# Designing a minibinder against a GNAT family acetyltransferase

The target is a GNAT family acetyltransferase, one of a group of enzymes that transfer acetyl groups from acetyl-CoA. The site spans helices, strands and loops, and mixes aromatic and aliphatic side chains with charged ones.

Target sequence: MNLSPTIKGEKILLRKPIENDLNDFFKCGRNKELTRMYGGDTHDLQPLTMKDARIFIENILSNKLEWCVEYAGRCIGQARLTVSEDDYRARYAVGLFDPSVWGIGLGTEITQLVLQYAFEELQLHRVDLRVLAYNHRAIACYEKCGFVKEGVEREGAYIEDKFETDVMMSILDREYHVLRDNFVRMDVTN

Starting minibinder, 65 residues long: MPESKEYFFLYVLFRAQDLAAKLQAEGVPADEAVARVLELTSRNGYDWTEDEALRILGLDPDSAQ

Structure prediction before any mutation:
């Protein structure tokens, strides 16, 4: 059984990592905006190391339904579904660590591919996520894909000496099925 | 158990780096520092190994690189 299949879209390939992904991760991990958007402290930011890249690869290899995001022959990010099988739901997470590709619709395509897999292959009822309230770009991307805001966890994260709020968002299977004809089609392989 | 935040790898990495720097500055003993890093990563959805925690803390055998 393949627990992390390869999922191909128009521009995006979701796949398990390969050794060369270490280099792509290492080269991209030195951006202060990236760090802030993902909850890191930017006051004493250290560059990513090859040790960090190794941890990245090893964790994606070992985790169920976690993928490297490939675009134009490079690993530019990761995506993950954490499934609660008995409740027919999953938590979605995605991050693009290469800022040079932000703003060209890749987050939308990745999310559409993962939602197709979640609702059509896994037959889930609900997919949800959490996002820091100040990450307006990510929230807009999720809303474009059909996620709706359903609440907040008020001031539950302590980041850079501030108490930051998470926005909680979700999409249900019946909402996905209304929207799916507008999605980039997935092609799943083992 | 209480529901923890679901975050992807970079969130967990950055939070672990921040914690490691704080624990080192406070002189926390190595075994306690490892336990606290692993508690952070585990509650955020990543089951890091003791060796990975040691690497972030700069306490692994190869930290002199």
């Amino acid at each position: 059984m393949n627990l992390s299949p390869t999922i191909k879209g128009e521009k995006i390939l979701l796949r398990k990592p390969i050794e060369n992904d270490l280099n792509d991760f290492f080269k991209c991990g030195r951006n202060k905006e990236l760090t802030r958007m993902y909850g890191g402290d930017t006051h004493d930011l250290q560059p990513l190391t090859m040790k960090d890249a190794r941890i990245f690869i090893e964790n994606i290899l070992s985790n169920k339904l976690e993928w490297c995001v490939e675009y134009a022959g490079r690993c530019i990010g990761q995506a993950r579904l954490t499934v609660s099988e008995d409740d027919y739901r999953a938590r979605y997470a995605v991050g693009l660590f290469d800022p040079s590709v932000w703003g060209i619709g890749l987050g939308t395509e990745i999310t559409q591919l993962v939602l197709q897999y979640a609702f059509e292959e896994l037959q889930l009822h609900r997919v949800d996520l959490r996002v820091l309230a100040y990450n307006h770009r990510a929230i807009a991307c999720y809303e474009k894909c059909g996620f709706v805001k359903e609440g907040v966890e008020r001031e539950g994260a302590y980041i850079e000496d501030k108490f930051e709020t998470d926005v909680m968002m979700s999409i249900l299977d019946r909402e996905y099925h209304v929207l799916r004809d507008n999605f980039v089609r997935m092609d799943v392989t083992n | 158990m209480p529901e923890s935040k679901e975050y992807f790898f970079l969130y967990v990495l950055f939070r672990a780096q921040d914690l490691a720097a704080k624990l080192q500055a406070e002189g926390v003993p190595a075994d306690e520092a490892v336990a606290r890093v692993l508690e952070l990563t585990s509650r955020n959805g990543y089951d890091w190994t003791e060796d990975e925690a040691l690497r972030i803390l700069g306490l692994d055998p190869d930290s002199a690189q």

All structures and binding effects here are computed, not measured. Each design is made from the best so far, the current lead, and compared with it. Mutations always refer to the binder.

1. Variant Leu13→Lys shows a large predicted loss in affinity. Leu13, in the binder's first helix, rests against target Asp52. Lysine might seem a natural partner for that acid, but the variant has no reliable pose, suggesting that nonpolar packing matters more here.

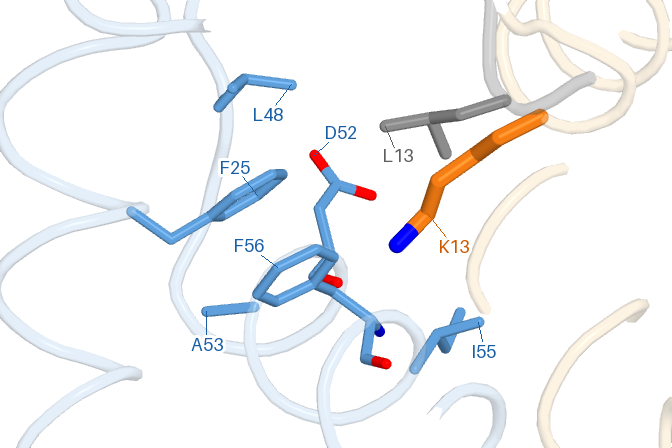
Leu13→Lys overlaid on the lead's pose near target Phe25, Asp52 and Phe56, with the old side chain gray, the new one orange and target residues blue. Throughout, dashed lines are the polar contacts of just the one model drawn; some don't hold up in repeat predictions, and the text doesn't count them.

2. Predicted binding after Tyr11→Ala + Glu52→Ile is weaker. Tyr11 lies against target Tyr38 and Gly39, while Glu52, in the third helix, touches target Ile55 and hydrogen-bonds to Asn59. The new placement is uncertain, and losing either the ring or the polar group could be responsible.

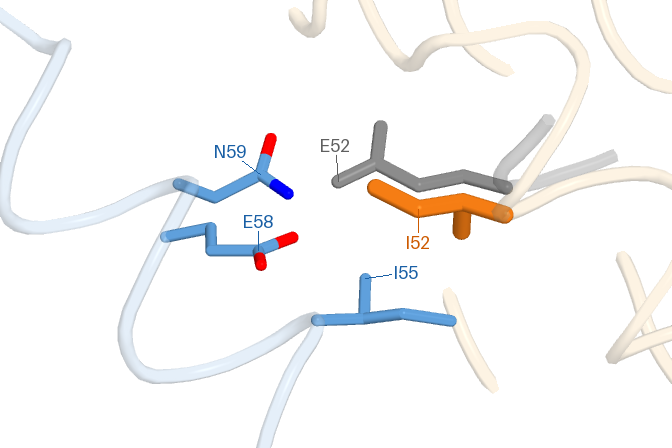
Glu52→Ile overlaid on the lead's pose, with target Ile55, Glu58 and Asn59.

3. Incorporating Leu10→Ala + Asp18→Asn is expected to reduce affinity sharply. In the first helix, Leu10 nestles among target Phe25, Leu34, Tyr38 and Phe97, and Asp18 hydrogen-bonds to the backbone of target Asp41. No dependable pose emerges. Alanine may underfill the hydrophobic pocket, though the two effects cannot be separated.

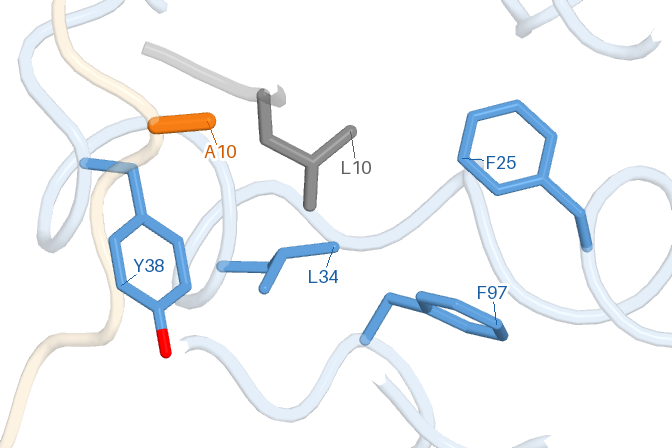
Leu10→Ala overlaid on the lead's pose, with target Phe25, Leu34, Tyr38 and Phe97.

4. Variant Glu6→Asp + Phe9→Ala shows a computed loss in affinity. Loop residue Glu6 only grazes target Arg91 and Arg130, whereas Phe9, opening the first helix, contacts target Phe25, Ile55, Phe56 and Asn59. Both side chains shrink and the resulting pose is uncertain, so neither can be singled out.

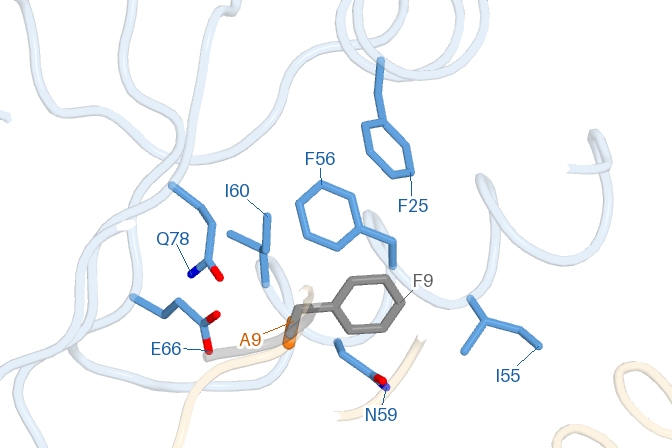
Phe9→Ala with target Phe25, Ile55, Phe56 and Asn59.

5. Modelled binding after Glu52→Trp is about the same. Tryptophan keeps the contact with target Ile55 and replaces a like-charge pairing with target Glu58 by a hydrogen bond. Binder Phe9 and Leu10 lose some packing, which may offset that benefit. The lead is unchanged.

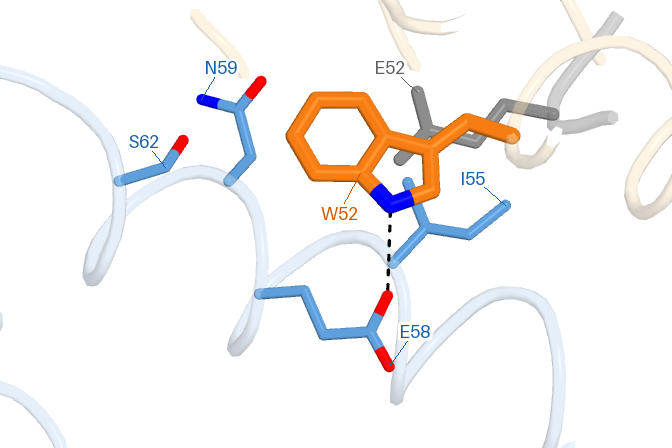
Glu52→Trp with target Ile55, Glu58 and Asn59.

6. Incorporating Gly45→Ala is predicted to reduce affinity. This loop glycine makes a backbone hydrogen bond to target Arg80, and the variant cannot be placed reliably. The added methyl may crowd the contact or disfavor a backbone shape that glycine allows.

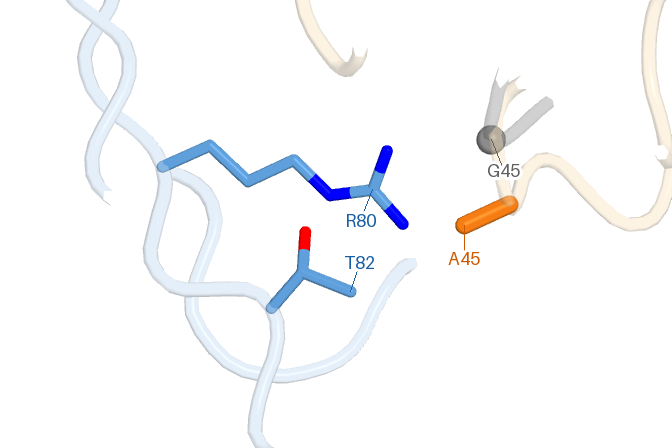
Gly45→Ala with target Arg80 and Thr82.

7. Variant Lys5→Met shows a steep loss in predicted affinity. Lys5, in the binder's opening loop, lies along target Arg130 and forms a salt bridge with Asp166. Methionine has similar reach but yields no convincing pose, so the positive charge probably matters.

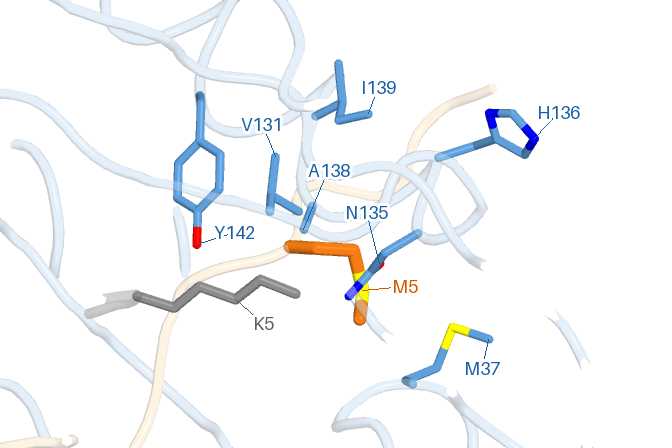
Lys5→Met overlaid on the lead's pose, with target Met37, Val131 and Asn135.

8. Computed binding after Phe8→Ser is much stronger. The loop phenylalanine contacts target Tyr38, Gln78, Val94 and Gly95, while serine retains packing only with Val94. Binder Lys5 gains a salt bridge to target Glu153, and binder Leu10 reaches target Gly95, so removing the ring may let its neighbors settle. This becomes the current lead.

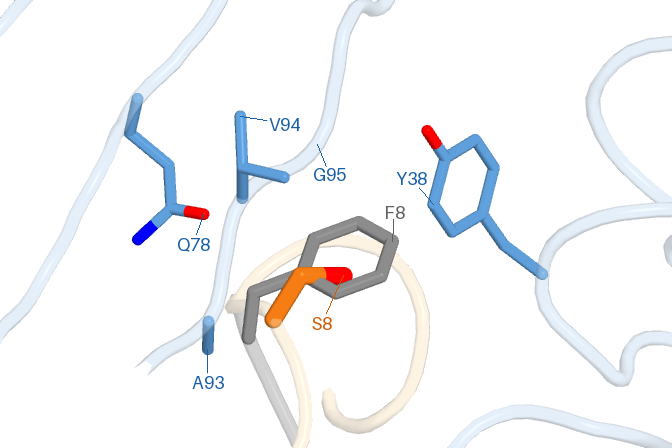
Phe8→Ser with target Tyr38, Gln78, Val94 and Gly95.

9. Incorporating Leu10→Lys + Asp62→Ala is expected to reduce affinity greatly. Leu10 sits among target Phe25, Tyr38, Gly95, Leu96 and Phe97, while Asp62, in the binder's tail, just brushes target Lys51. No trustworthy pose results. Burying a charge is the likelier cause, though this pair alone cannot establish it.

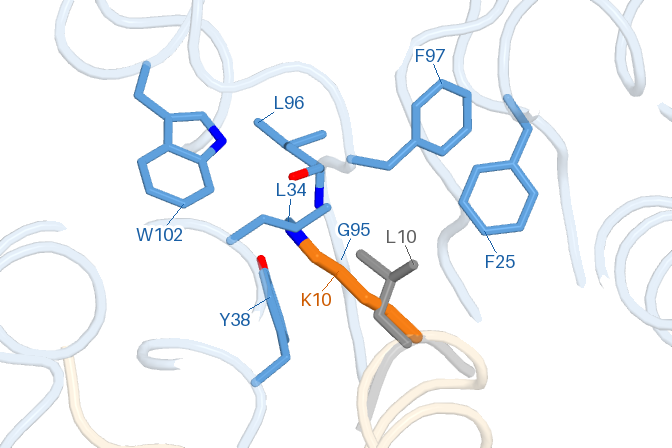
Leu10→Lys overlaid on the lead's pose, with target Phe25, Tyr38 and Phe97.

10. Variant Phe9→Ala shows a predicted gain in affinity. Alanine gives up target Ile55 and Asn59 but keeps Phe56 and the backbone hydrogen bond to Gln78. Binder Leu10 and Leu13 now reach target Phe56, perhaps using the freed space. This becomes the current lead. The loss in design 4 may therefore reflect Glu6→Asp or the Phe8 still present there.

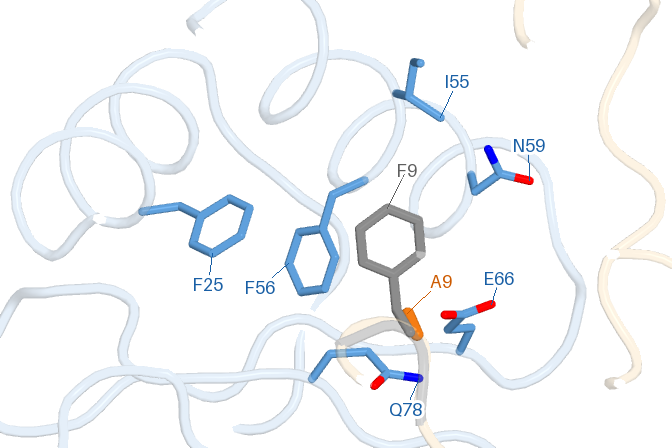
Phe9→Ala with target Ile55, Phe56, Asn59 and Gln78.

11. Modelled binding after Phe14→Gln is far weaker. From the first helix, Phe14 spreads across target Arg30, Leu34, Thr35 and Tyr38. Glutamine keeps only Tyr38 and the binder shifts position, suggesting that the ring's broad nonpolar face acts as an anchor.

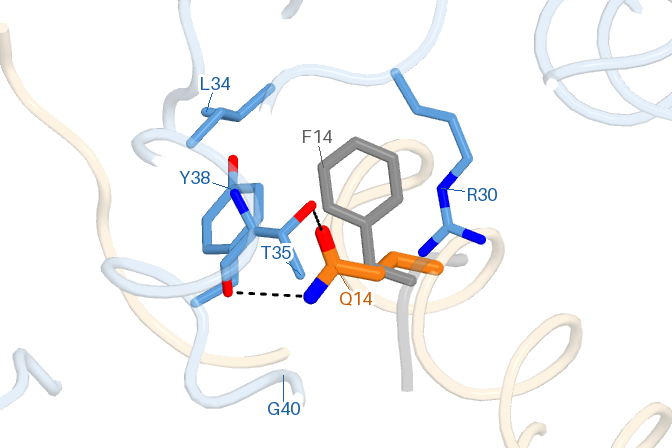
Phe14→Gln with target Arg30, Leu34, Thr35 and Tyr38.

12. Incorporating Ser4→Arg + Glu52→Gln is predicted to boost affinity. Loop position 4 hardly reaches target Arg91 with either side chain. Gln52 stays against target Ile55 and hydrogen-bonds to Glu58 instead of Asn59. Relief of repulsion between the glutamates is plausible, but neither mutation is tested alone. Both join the current lead.

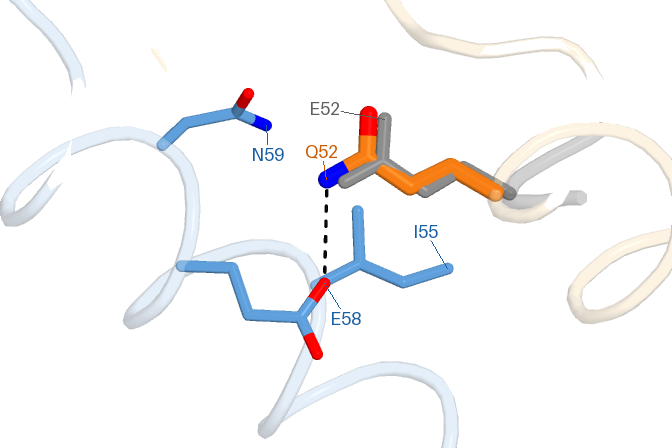
Glu52→Gln with target Ile55, Glu58 and Asn59.

13. Variant Ser8→Pro shows essentially no change in computed affinity. Serine now only skims the surface, whereas proline rests on target Tyr38, Ala93 and Val94. Compactness seems to count for more than added contact here, and the lead keeps serine.

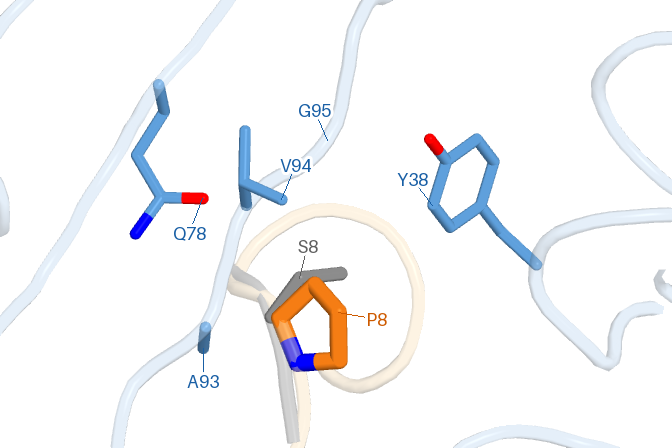
Ser8→Pro with target Tyr38, Ala93 and Val94.

14. Predicted binding after Phe14→Asp is much weaker. Aspartate forms a salt bridge with target Arg30 and still touches Tyr38, but loses Leu34 and Thr35. Binder Ala9 also loses its backbone bond to target Gln78. As with glutamine, a polar group apparently cannot replace the ring.

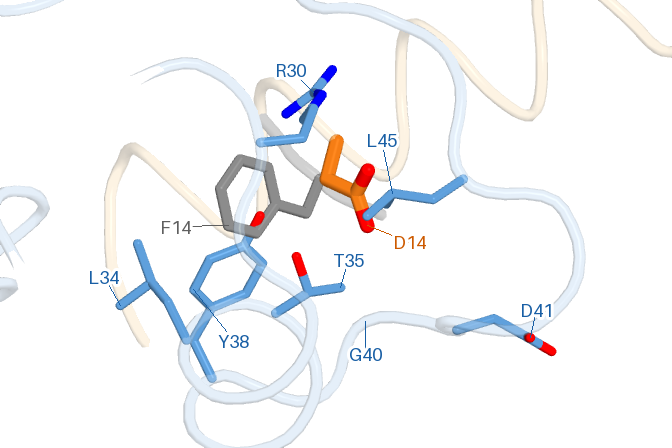
Phe14→Asp with target Arg30, Leu34, Thr35 and Tyr38.

15. Incorporating Leu10→Phe is expected to reduce affinity. The ring keeps leucine's partners and adds target Leu34, so its own contacts do not explain the drop. Its bulk may displace neighbors: binder Tyr7, Tyr11 and Phe14 lose packing against target Asp166, Leu132 and Thr35, respectively.

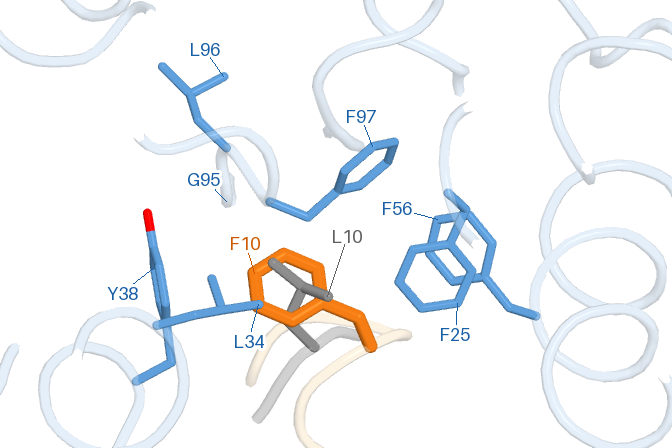
Leu10→Phe with target Phe25, Leu34, Tyr38, Phe56 and Phe97.

16. Variant Asp62→Ala shows no appreciable change in predicted affinity and is not kept. Either side chain makes only glancing contact with target Lys51. Although the lead has changed since design 9, this points to Leu10→Lys as the cause of that loss.

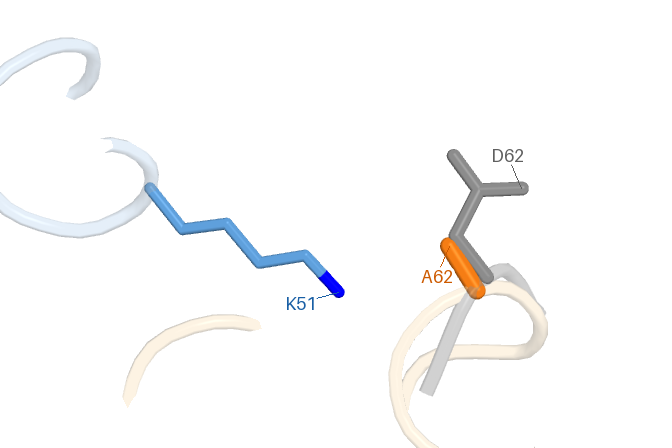
Asp62→Ala with target Lys51.

The best overall is design 12, which carries Ser4→Arg + Phe8→Ser + Phe9→Ala + Glu52→Gln. It is predicted to bind far better than the start, with a confidently modelled interface.

Final sequence: MPERKEYSALYVLFRAQDLAAKLQAEGVPADEAVARVLELTSRNGYDWTEDQALRILGLDPDSAQ

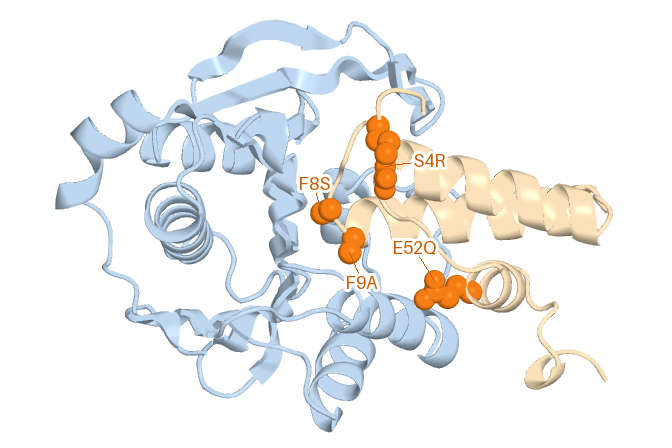
The final complex, with the target pale blue, the binder pale orange and side chains that differ from the start as orange spheres.

The predictions favor a hydrophobic face on the binder's first helix: Leu10 in the pocket around target Phe25, Tyr38, Phe56 and Phe97, Leu13 beside it, and Phe14 across target Leu34, Thr35 and Tyr38. Just before these anchors, small residues do better, with serine or proline at binder position 8 and, alongside Ser8, alanine at 9.

Around that core, they favor binder Lys5 near target Glu153 and binder Gly45 against target Arg80. Neutral Gln52 suits the surface by target Glu58, though its predicted gain comes together with Arg4, and binder position 62 appears tolerant. The changes to avoid are charge at binder positions 10 or 13, polar replacements at 14, phenylalanine at 8 through 10, enlarging Gly45 and removing the charge of Lys5.